# Replacements in an antibody Fv against a DUF2147 protein

The target is a DUF2147 domain-containing protein from Rhodobacterales: MLALPVQADVVHGVWQTQPDDKGQIGHVRISDCGAALCGTIVRAYDKTGNEITTKNVGKQIVSKMTPTAGGAYEGRVLVPKFNRSLNGKMEVKGKRLKISGCLLGICNSRTWIRVN

The starting Fv, with heavy-chain (HC) and light-chain (LC) residues numbered sequentially along each chain: VH: QVQLVESGGGVAQPGRSLRLSCAASGFTFIGYAMHWVRQAPGKGLEWVAGIRSDGSNKYYTDSVKGRFTISRDNSRSTLYLDINSLRAEDTAVYYCARLEDEFLIISIDLWGLGTLVTVSS VL: DIQVTQSPSSLSAFVGDRVTITCRASQGINNNLNWYQQKPGRAPKLLISSLGILQRGVPSRFTASGSGTHFTLTISSLQPEDFATYYCQQFLNSLRFAFGGGTKVDIK

Predicted complex (target, then binder):
């Protein structure tokens, strides 16, 4: 039986996504999923801060994340609208989490902000 | 059918003004940031202006700042470009363009057919 | 403003040729580079979106690659319907972007 997570995984918790072009944001919970880390969209909000229901709430958009050298993580990232899985990375610095996705060597990234 | 249809182009003299319109149909217009892109005869594509989905945050290329105004009416699913103080170099086909921004994927995925603005004395 | 340099400005090729179009961006932030095809008298259409993703209906002979500030579009075996002008485009953010100067691909 593995020891209780030592909270040494600084990426555990809830993270706020960057606003989309409607000003909507999501909250993504990152937690253990077996030996790896996963992230699920648990809530969405409109630009005025009101909680809203979207098709993406409940979707796991970060999966199979395992630590790499330098305090980063590698795994998979899902783009929900296109159902497109990418080679994913995440890296935390303070209250900021950089999420990256790559396909065939071409990469893009977003920055999420810790909620709790 | 998802489409964008521009109108309001035509021939105008320098110093005059025009309003271009872009009617959107077949999708939820308020969900998308929108752009104007122009193409002078025989030339390449030039980004002109962009506007956030809620009508806030507007950006313009330097050559049109102070003369052009981008706006939108989300209740009518319509994008506008007000072109003031027309110059000969504003002669171009003007395209309405939809931004697709889904997490790590961002593109201009829908274009109108364009409306021609000709500025001549 | 963002500067995007595209080369060559034009090329002529036979059907079946492999062609490569190059795009360089002044900034390498967020590799948000897209490719568009425009046929004469027609509006542009999205060919390949960021991350090198072919749009629906685009043949597999089109591929994109690149990193940092250097990107390429390759057509592995040029077909008659591929004669068009190709543009690359880089986003700085969702509200600001720039196009390359275009590459006209003509039949030889």
């Amino acid at each position: 039986m593995l020891a209780l997570p030592v909270q040494a995984d600084v990426v555990h918790g809830v993270w706020q996504t960057q606003p989309d072009d409607k000003g909507q944001i999501g909250h993504v919970r990152i937690s253990d999923c077996g030996a790896a880390l996963c992230g699920t969209i648990v809530r969405a909000y409109d630009k005025t801060g009101n909680e809203i229901t979207t098709k993406n709430v409940g979707k796991q958009i970060v999966s199979k994340m395992t630590p790499t050298a330098g305090g980063a993580y590698e795994g998979r990232v899902l783009v929900p609208k296109f159902n497109r899985s990418l080679n994913g990375k995440m890296e935390v610095k303070g209250k900021r989490l950089k999420i990256s996705g790559c396909l065939l060597g071409i990469c893009n990234s977003r920055t999420w902000i810790r909620v709790n | 059918q998802v489409q964008l249809v521009e109108s309001g182009g035509g021939v105008a003299q320098p110093g005059r003004s025009l309003r271009l319109s872009c009617a959107a149909s077949g999708f939820t217009f308020i969900g998308y940031a929108m752009h104007w892109v122009r193409q002078a005869p025989g030339k390449g594509l030039e980004w002109v202006a962009g506007i956030r989905s809620d009508g806030s945050n507007k950006y313009y290329t330097d050559s049109v700042k102070g003369r052009f105004t981008i706006s939108r009416d989300n209740s009518r699913s319509t994008l506008y470009l007000d072109i003031n103080s027309l110059r000969a170099e504003d002669t171009a086909v003007y395209y309405c363009a939809r931004l697709e921004d889904e997490f790590l994927i961002i593109s201009i995925d829908l274009w109108g057919l364009g409306t021609l603005v000709t500025v001549s004395s | 403003d963002i500067q995007v340099t595209q080369s060559p400005s034009s090329l002529s090729a036979f059907v079946g040729d492999r062609v490569t179009i190059t795009c360089r961006a002044s900034q390498g932030i967020n590799n948000n580079l897209n490719w568009y095809q425009q046929k004469p008298g027609r509006a542009p259409k999205l060919l390949i979106s960021s991350l090198g993703i072919l749009q629906r209906g685009v043949p597999s002979r089109f591929t994109a690659s690149g990193s940092g500030t250097h990107f390429t579009l390759t057509i592995s075996s040029l077909q008659p319907e591929d004669f068009a002008t190709y543009y690359c485009q880089q986003f700085l953010n969702s509200l600001r972007f720039a196009f390359g100067g275009g590459t006209k691909v003509d039949i030889k």

All structures and binding outcomes here are computed, not measured.

## The heavy-chain loops

Problem. HC Gly31, in CDR-H1, grazes target Asp21 and Lys22. What does HC Gly31Tyr do?

Solution. The modelled interface deteriorates. The candidate has no reliable pose, so any explanation is tentative, but a large ring may crowd this target loop.

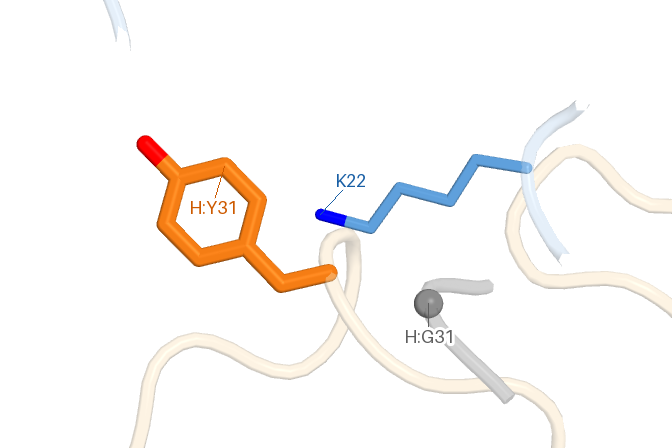
HC Gly31Tyr near target Lys22, with the old side chain gray, the new one orange and target residues blue. Throughout, dashed lines are the polar contacts of just the one model drawn; the text goes by what most predictions agree on, which may be fewer bonds.

Problem. HC Arg52, in CDR-H2, brushes target Asp20, Asp21 and Gly23. HC Leu104, in CDR-H3, packs against target Leu86, Asn108 and Ser109, and its backbone hydrogen-bonds to Asn108. How does HC Arg52Gln with HC Leu104Asn fare?

Solution. The pair comes out behind in the prediction, with its placement uncertain. Losing leucine's nonpolar surface could matter, but the two effects cannot be separated.

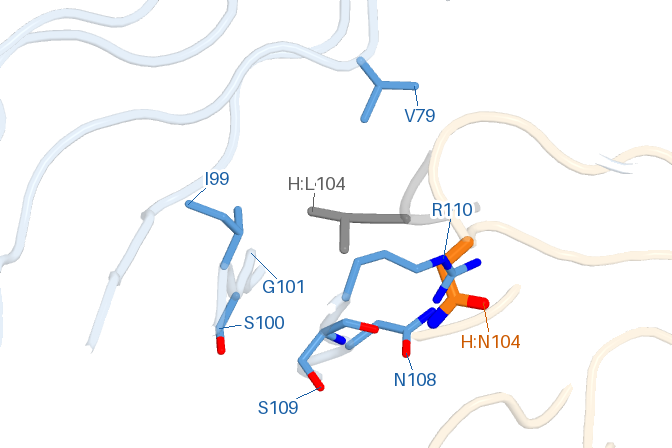
HC Leu104Asn, laid onto the earlier pose, near target Val79, Ile99, Asn108 and Ser109.

Problem. What if HC Leu104Gln alone replaces that leucine beside target Leu86, Asn108 and Ser109?

Solution. Computed binding goes down, and no dependable pose emerges. A polar amide probably substitutes poorly for leucine against these strands.

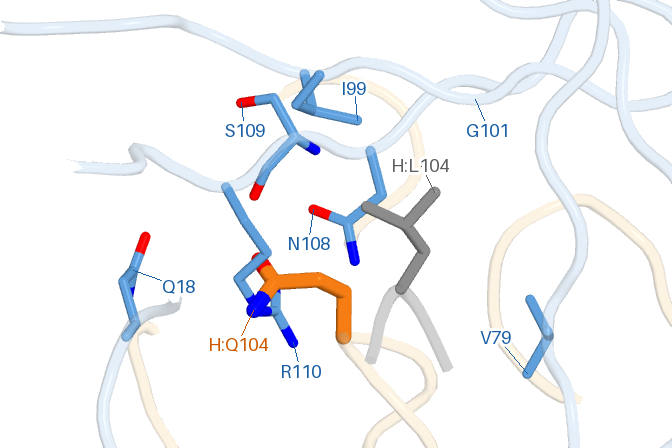
HC Leu104Gln, laid onto the earlier pose, near target Val79, Ile99, Asn108 and Ser109.

Problem. HC Glu102, in CDR-H3, lies against target Val79, Lys81 and Phe82 and hydrogen-bonds to the Lys81 backbone. What follows from HC Glu102Ile?

Solution. The replacement is computed to be unfavorable. Its contacts are unresolved, but isoleucine cannot make that side-chain hydrogen bond, which may outweigh any benefit from nonpolar neighbors.

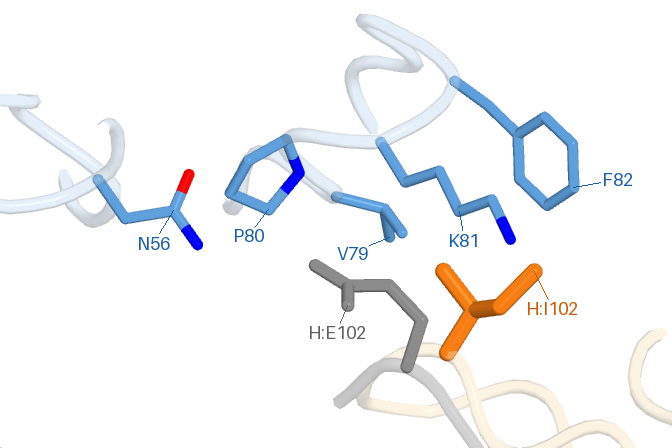
HC Glu102Ile near target Asn56, Val79, Lys81 and Phe82.

Problem. HC Phe103 nestles among target Val79, Ile99, Arg110 and Trp112, with a backbone hydrogen bond to Arg110. How does HC Phe103Tyr compare?

Solution. It falls behind in the prediction and cannot be placed with confidence. The added hydroxyl may lack room or a partner in this largely hydrophobic site.

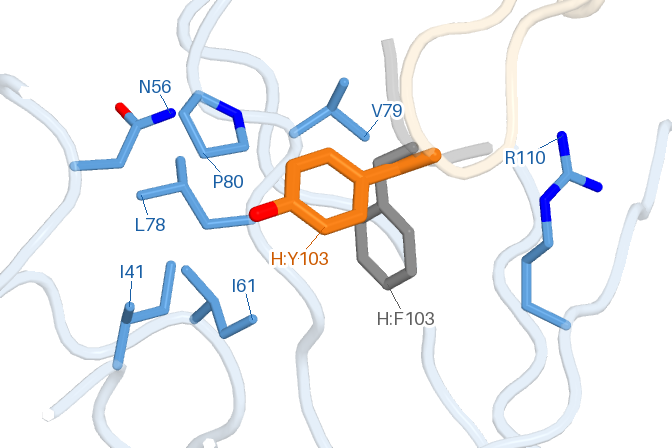
HC Phe103Tyr near target Asn56, Val79, Pro80 and Arg110.

## CDR-L2 and CDR-H3

Problem. LC Ile53, in CDR-L2, rests on target Leu103. What is the effect of LC Ile53Asn?

Solution. Computed binding drops. No trustworthy pose is available, though an amide would plausibly cover leucine less well than isoleucine does.

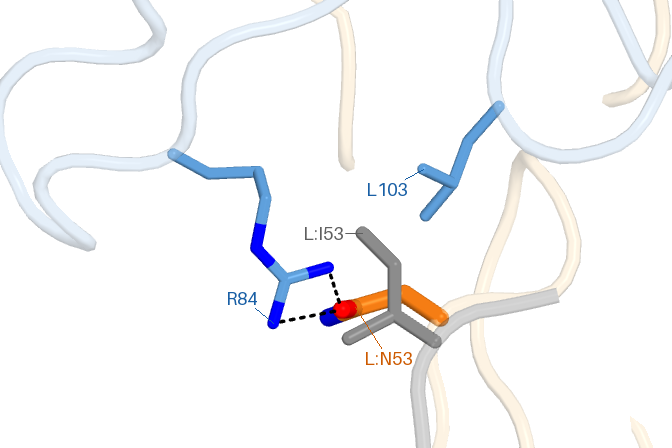
LC Ile53Asn near target Arg84 and Leu103.

Problem. Neighboring LC Gly52 makes only glancing contact with target Ile106. What happens with LC Gly52Ala?

Solution. The modelled interface worsens and the pose is unsettled. The contacts do not explain this; the loop may need glycine's backbone freedom.

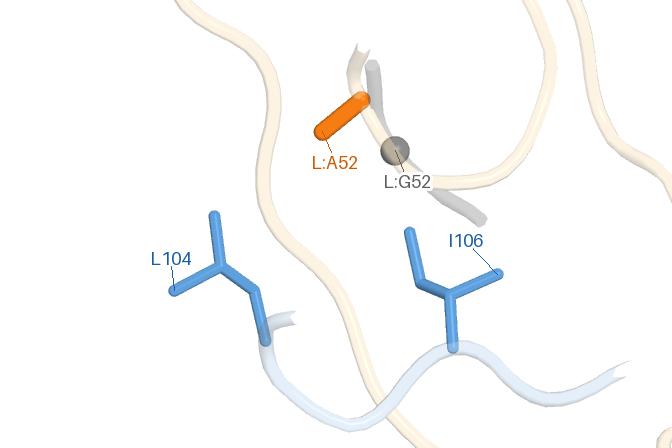
LC Gly52Ala near target Leu104 and Ile106.

Problem. HC Leu104Met puts another nonpolar side chain where leucine meets target Leu86, Asn108 and Ser109. How does it fare?

Solution. It too is computed to be unfavorable, without a reliable pose. Since asparagine, glutamine and methionine candidates all trail, the site probably favors leucine's branched shape as well as its hydrophobicity. The starting design remains the incumbent.

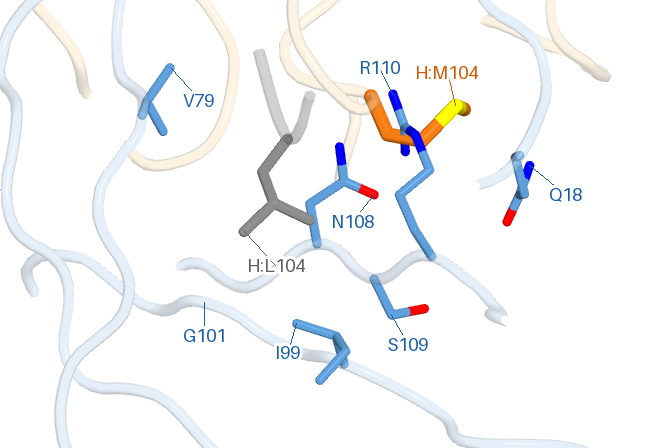
HC Leu104Met, laid onto the earlier pose, near target Val79, Ile99, Asn108 and Ser109.

## Around target Lys81 and Arg110

Problem. HC Ser107, in CDR-H3, has no lasting target contact. What does HC Ser107Asp change?

Solution. The modelled interface improves, making this candidate the incumbent. HC Asp107 and HC Asp109 both form salt bridges with target Lys81, so added charge complementarity is a likely cause. Elsewhere, HC Arg52 and LC Asn31 gain hydrogen bonds to the target backbone, while some heavy-chain contacts with target Asp21 and Lys47 disappear.

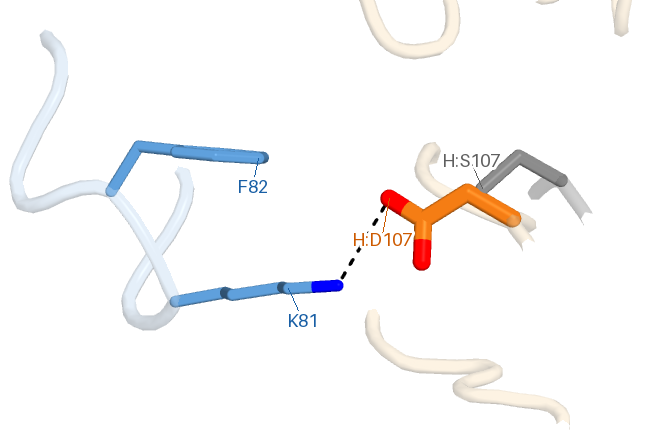
HC Ser107Asp near target Lys81 and Phe82.

Problem. HC Asp107 now pairs with target Lys81, and LC Asn32, in CDR-L1, hydrogen-bonds to target Asn108. What comes of HC Asp107Asn together with LC Asn32Asp?

Solution. Computed binding goes up, and both replacements are carried forward. HC Asn107 has no steady contact, but HC Glu100 forms a salt bridge with target Lys81. LC Asp32 keeps the hydrogen bond and pairs with target Arg110, which HC Asp101 releases. The charges may be better distributed this way, although neither replacement can be credited alone.

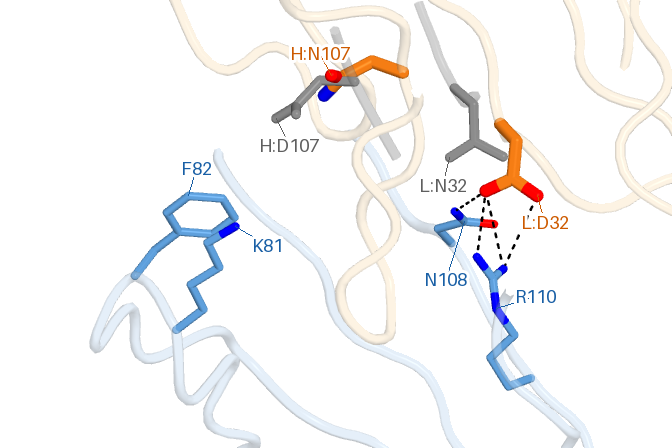
LC Asn32Asp and HC Asp107Asn with target Lys81, Phe82, Asn108 and Arg110.

## The light chain beside target Asn108

Problem. LC Leu51, in CDR-L2, packs against target Leu86, Cys107 and Asn108. What does LC Leu51Glu do?

Solution. The modelled interface deteriorates sharply. Glutamate touches and hydrogen-bonds to target Asn108 but leaves Leu86 and Cys107, and HC Leu104 loses its packing on Asn108. A hydrogen bond apparently cannot repay the cost of putting a charge on this nonpolar patch.

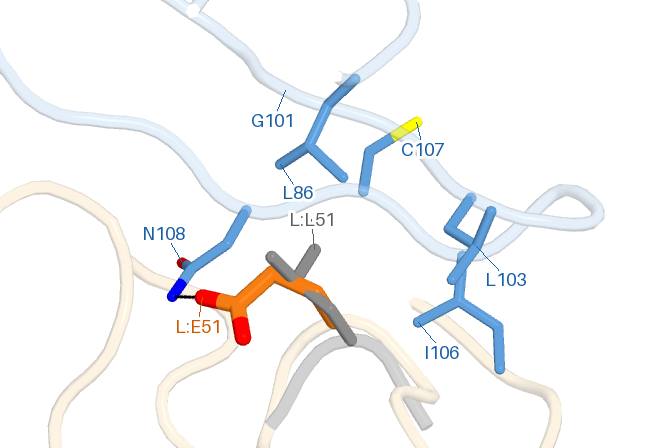
LC Leu51Glu near target Leu86, Ile106, Cys107 and Asn108.

Problem. LC Ser50 only just reaches target Asn108. How does LC Ser50Val compare with the incumbent?

Solution. It comes out ahead in the prediction and is kept. Valine packs against Asn108, probably filling space that serine leaves open. HC Asp101 also loses its contact with target Asp21, which may relieve repulsion between like charges.

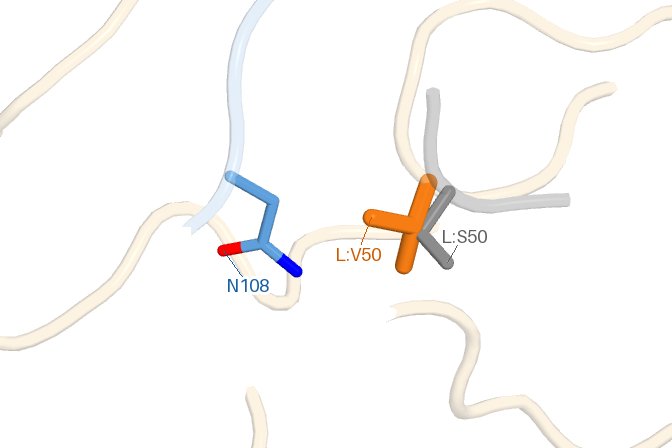
LC Ser50Val beside target Asn108.

## Arg52 and Tyr32 of the heavy chain

Problem. In the incumbent, HC Arg52 lies against target Asp21 and Lys22, while LC Asp32 engages target Asn108 and Arg110. What results from HC Arg52Lys with LC Asp32Asn?

Solution. Computed binding falls steeply. The lysine finds no stable contact, and the asparagine retains the Asn108 hydrogen bond but loses the Arg110 salt bridge. HC Glu102 also loses contacts with target Val79 and the Lys81 backbone, and LC Ile53 leaves target Leu103. The missing salt bridge is a plausible cause, but either replacement could contribute.

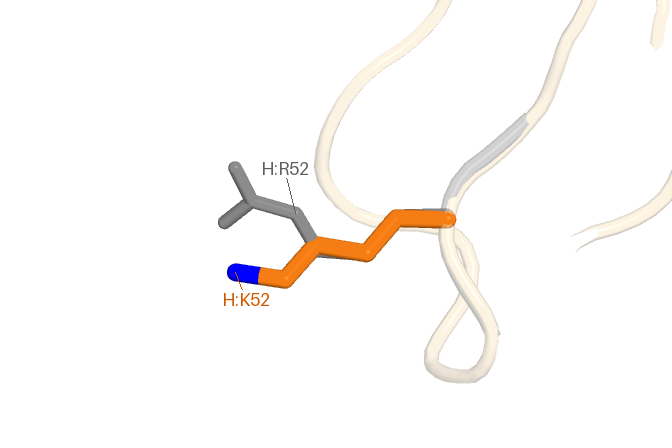
HC Arg52Lys, with the old binder laid onto the new pose and no target residue close enough to draw.

Problem. Starting again from HC Arg52 against target Asp21 and Lys22, what does HC Arg52Ser do?

Solution. The replacement is computed to be favorable and joins the incumbent. Serine still packs against both residues, HC Ser53 gains hydrogen bonds to Asp21, and HC Asp54 settles against Lys22. The HC Ala33 hydrogen bond to Asp21 and the HC Asp54 salt bridge with target Lys47 are lost. A small side chain probably lets CDR-H2 fit closer to this target loop.

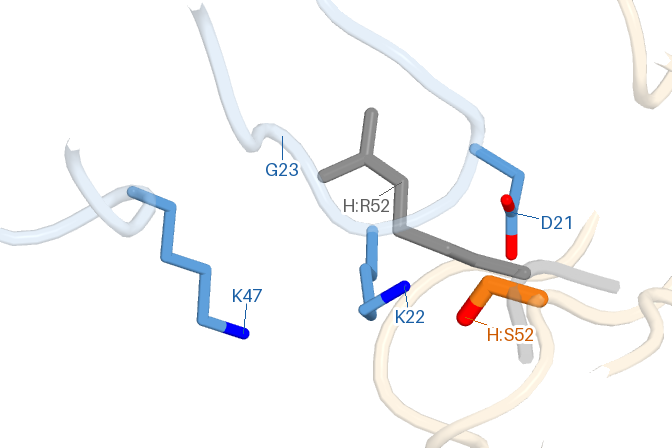
HC Arg52Ser near target Asp21, Lys22, Gly23 and Lys47.

Problem. HC Tyr32, in CDR-H1, hydrogen-bonds to target Lys81. What is the effect of HC Tyr32Phe?

Solution. Computed binding is essentially unchanged, and the incumbent keeps tyrosine. Phenylalanine merely skims Lys81, and HC Ser52 loses its packing on target Lys22. The hydroxyl seems to add little, perhaps because acidic side chains already engage Lys81.

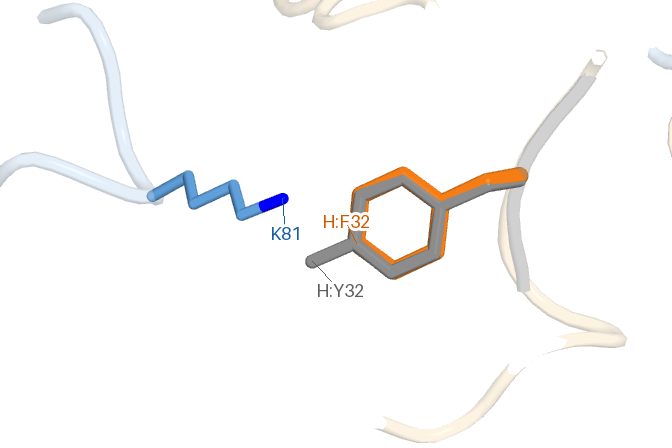
HC Tyr32Phe beside target Lys81.

## What this target wants

The best design carries HC Arg52Ser, HC Ser107Asn, LC Asn32Asp and LC Ser50Val. It comes out far ahead of the start in the prediction, with a confidently modelled interface.

Its sequence is: VH: QVQLVESGGGVAQPGRSLRLSCAASGFTFIGYAMHWVRQAPGKGLEWVAGISSDGSNKYYTDSVKGRFTISRDNSRSTLYLDINSLRAEDTAVYYCARLEDEFLIINIDLWGLGTLVTVSS VL: DIQVTQSPSSLSAFVGDRVTITCRASQGINNDLNWYQQKPGRAPKLLISVLGILQRGVPSRFTASGSGTHFTLTISSLQPEDFATYYCQQFLNSLRFAFGGGTKVDIK

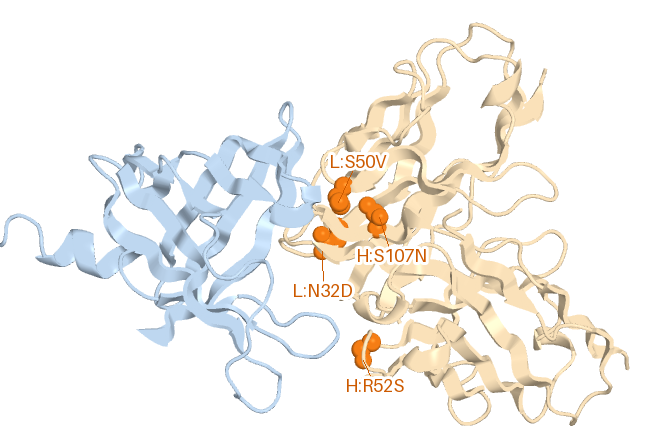
The final complex, with the target pale blue, the binder pale orange and side chains that differ from the start as orange spheres.

The predictions favor a hydrophobic CDR-H3 tip that also makes backbone hydrogen bonds to target Asn108 and Arg110. HC Phe103 sits among target Val77, Val79, Ile99 and Trp112, and HC Leu104 lies along Asn108 and Ser109. HC Ile105, never varied, covers target Val79 and Phe82. Nonpolar LC Leu51 and LC Ile53 extend this surface to target Leu86 and Leu103. Valine is preferred to serine at LC 50, though its Asn108 contact is not evident in the final model.

Around that core, the models favor acidic side chains: HC Glu100 and HC Glu102 at target Lys81, and probably LC Asp32 at target Arg110. Small, polar HC Ser52 and HC Ser53 suit the target's Asp21 loop, while HC 32 accepts either tyrosine or phenylalanine.

The predictions argue against a charge at LC 51, amides at LC 53 or HC 104, and isoleucine in place of HC Glu102. They also discourage enlarging HC Gly31 or LC Gly52, and even conservative replacements such as tyrosine at HC 103 or methionine at HC 104.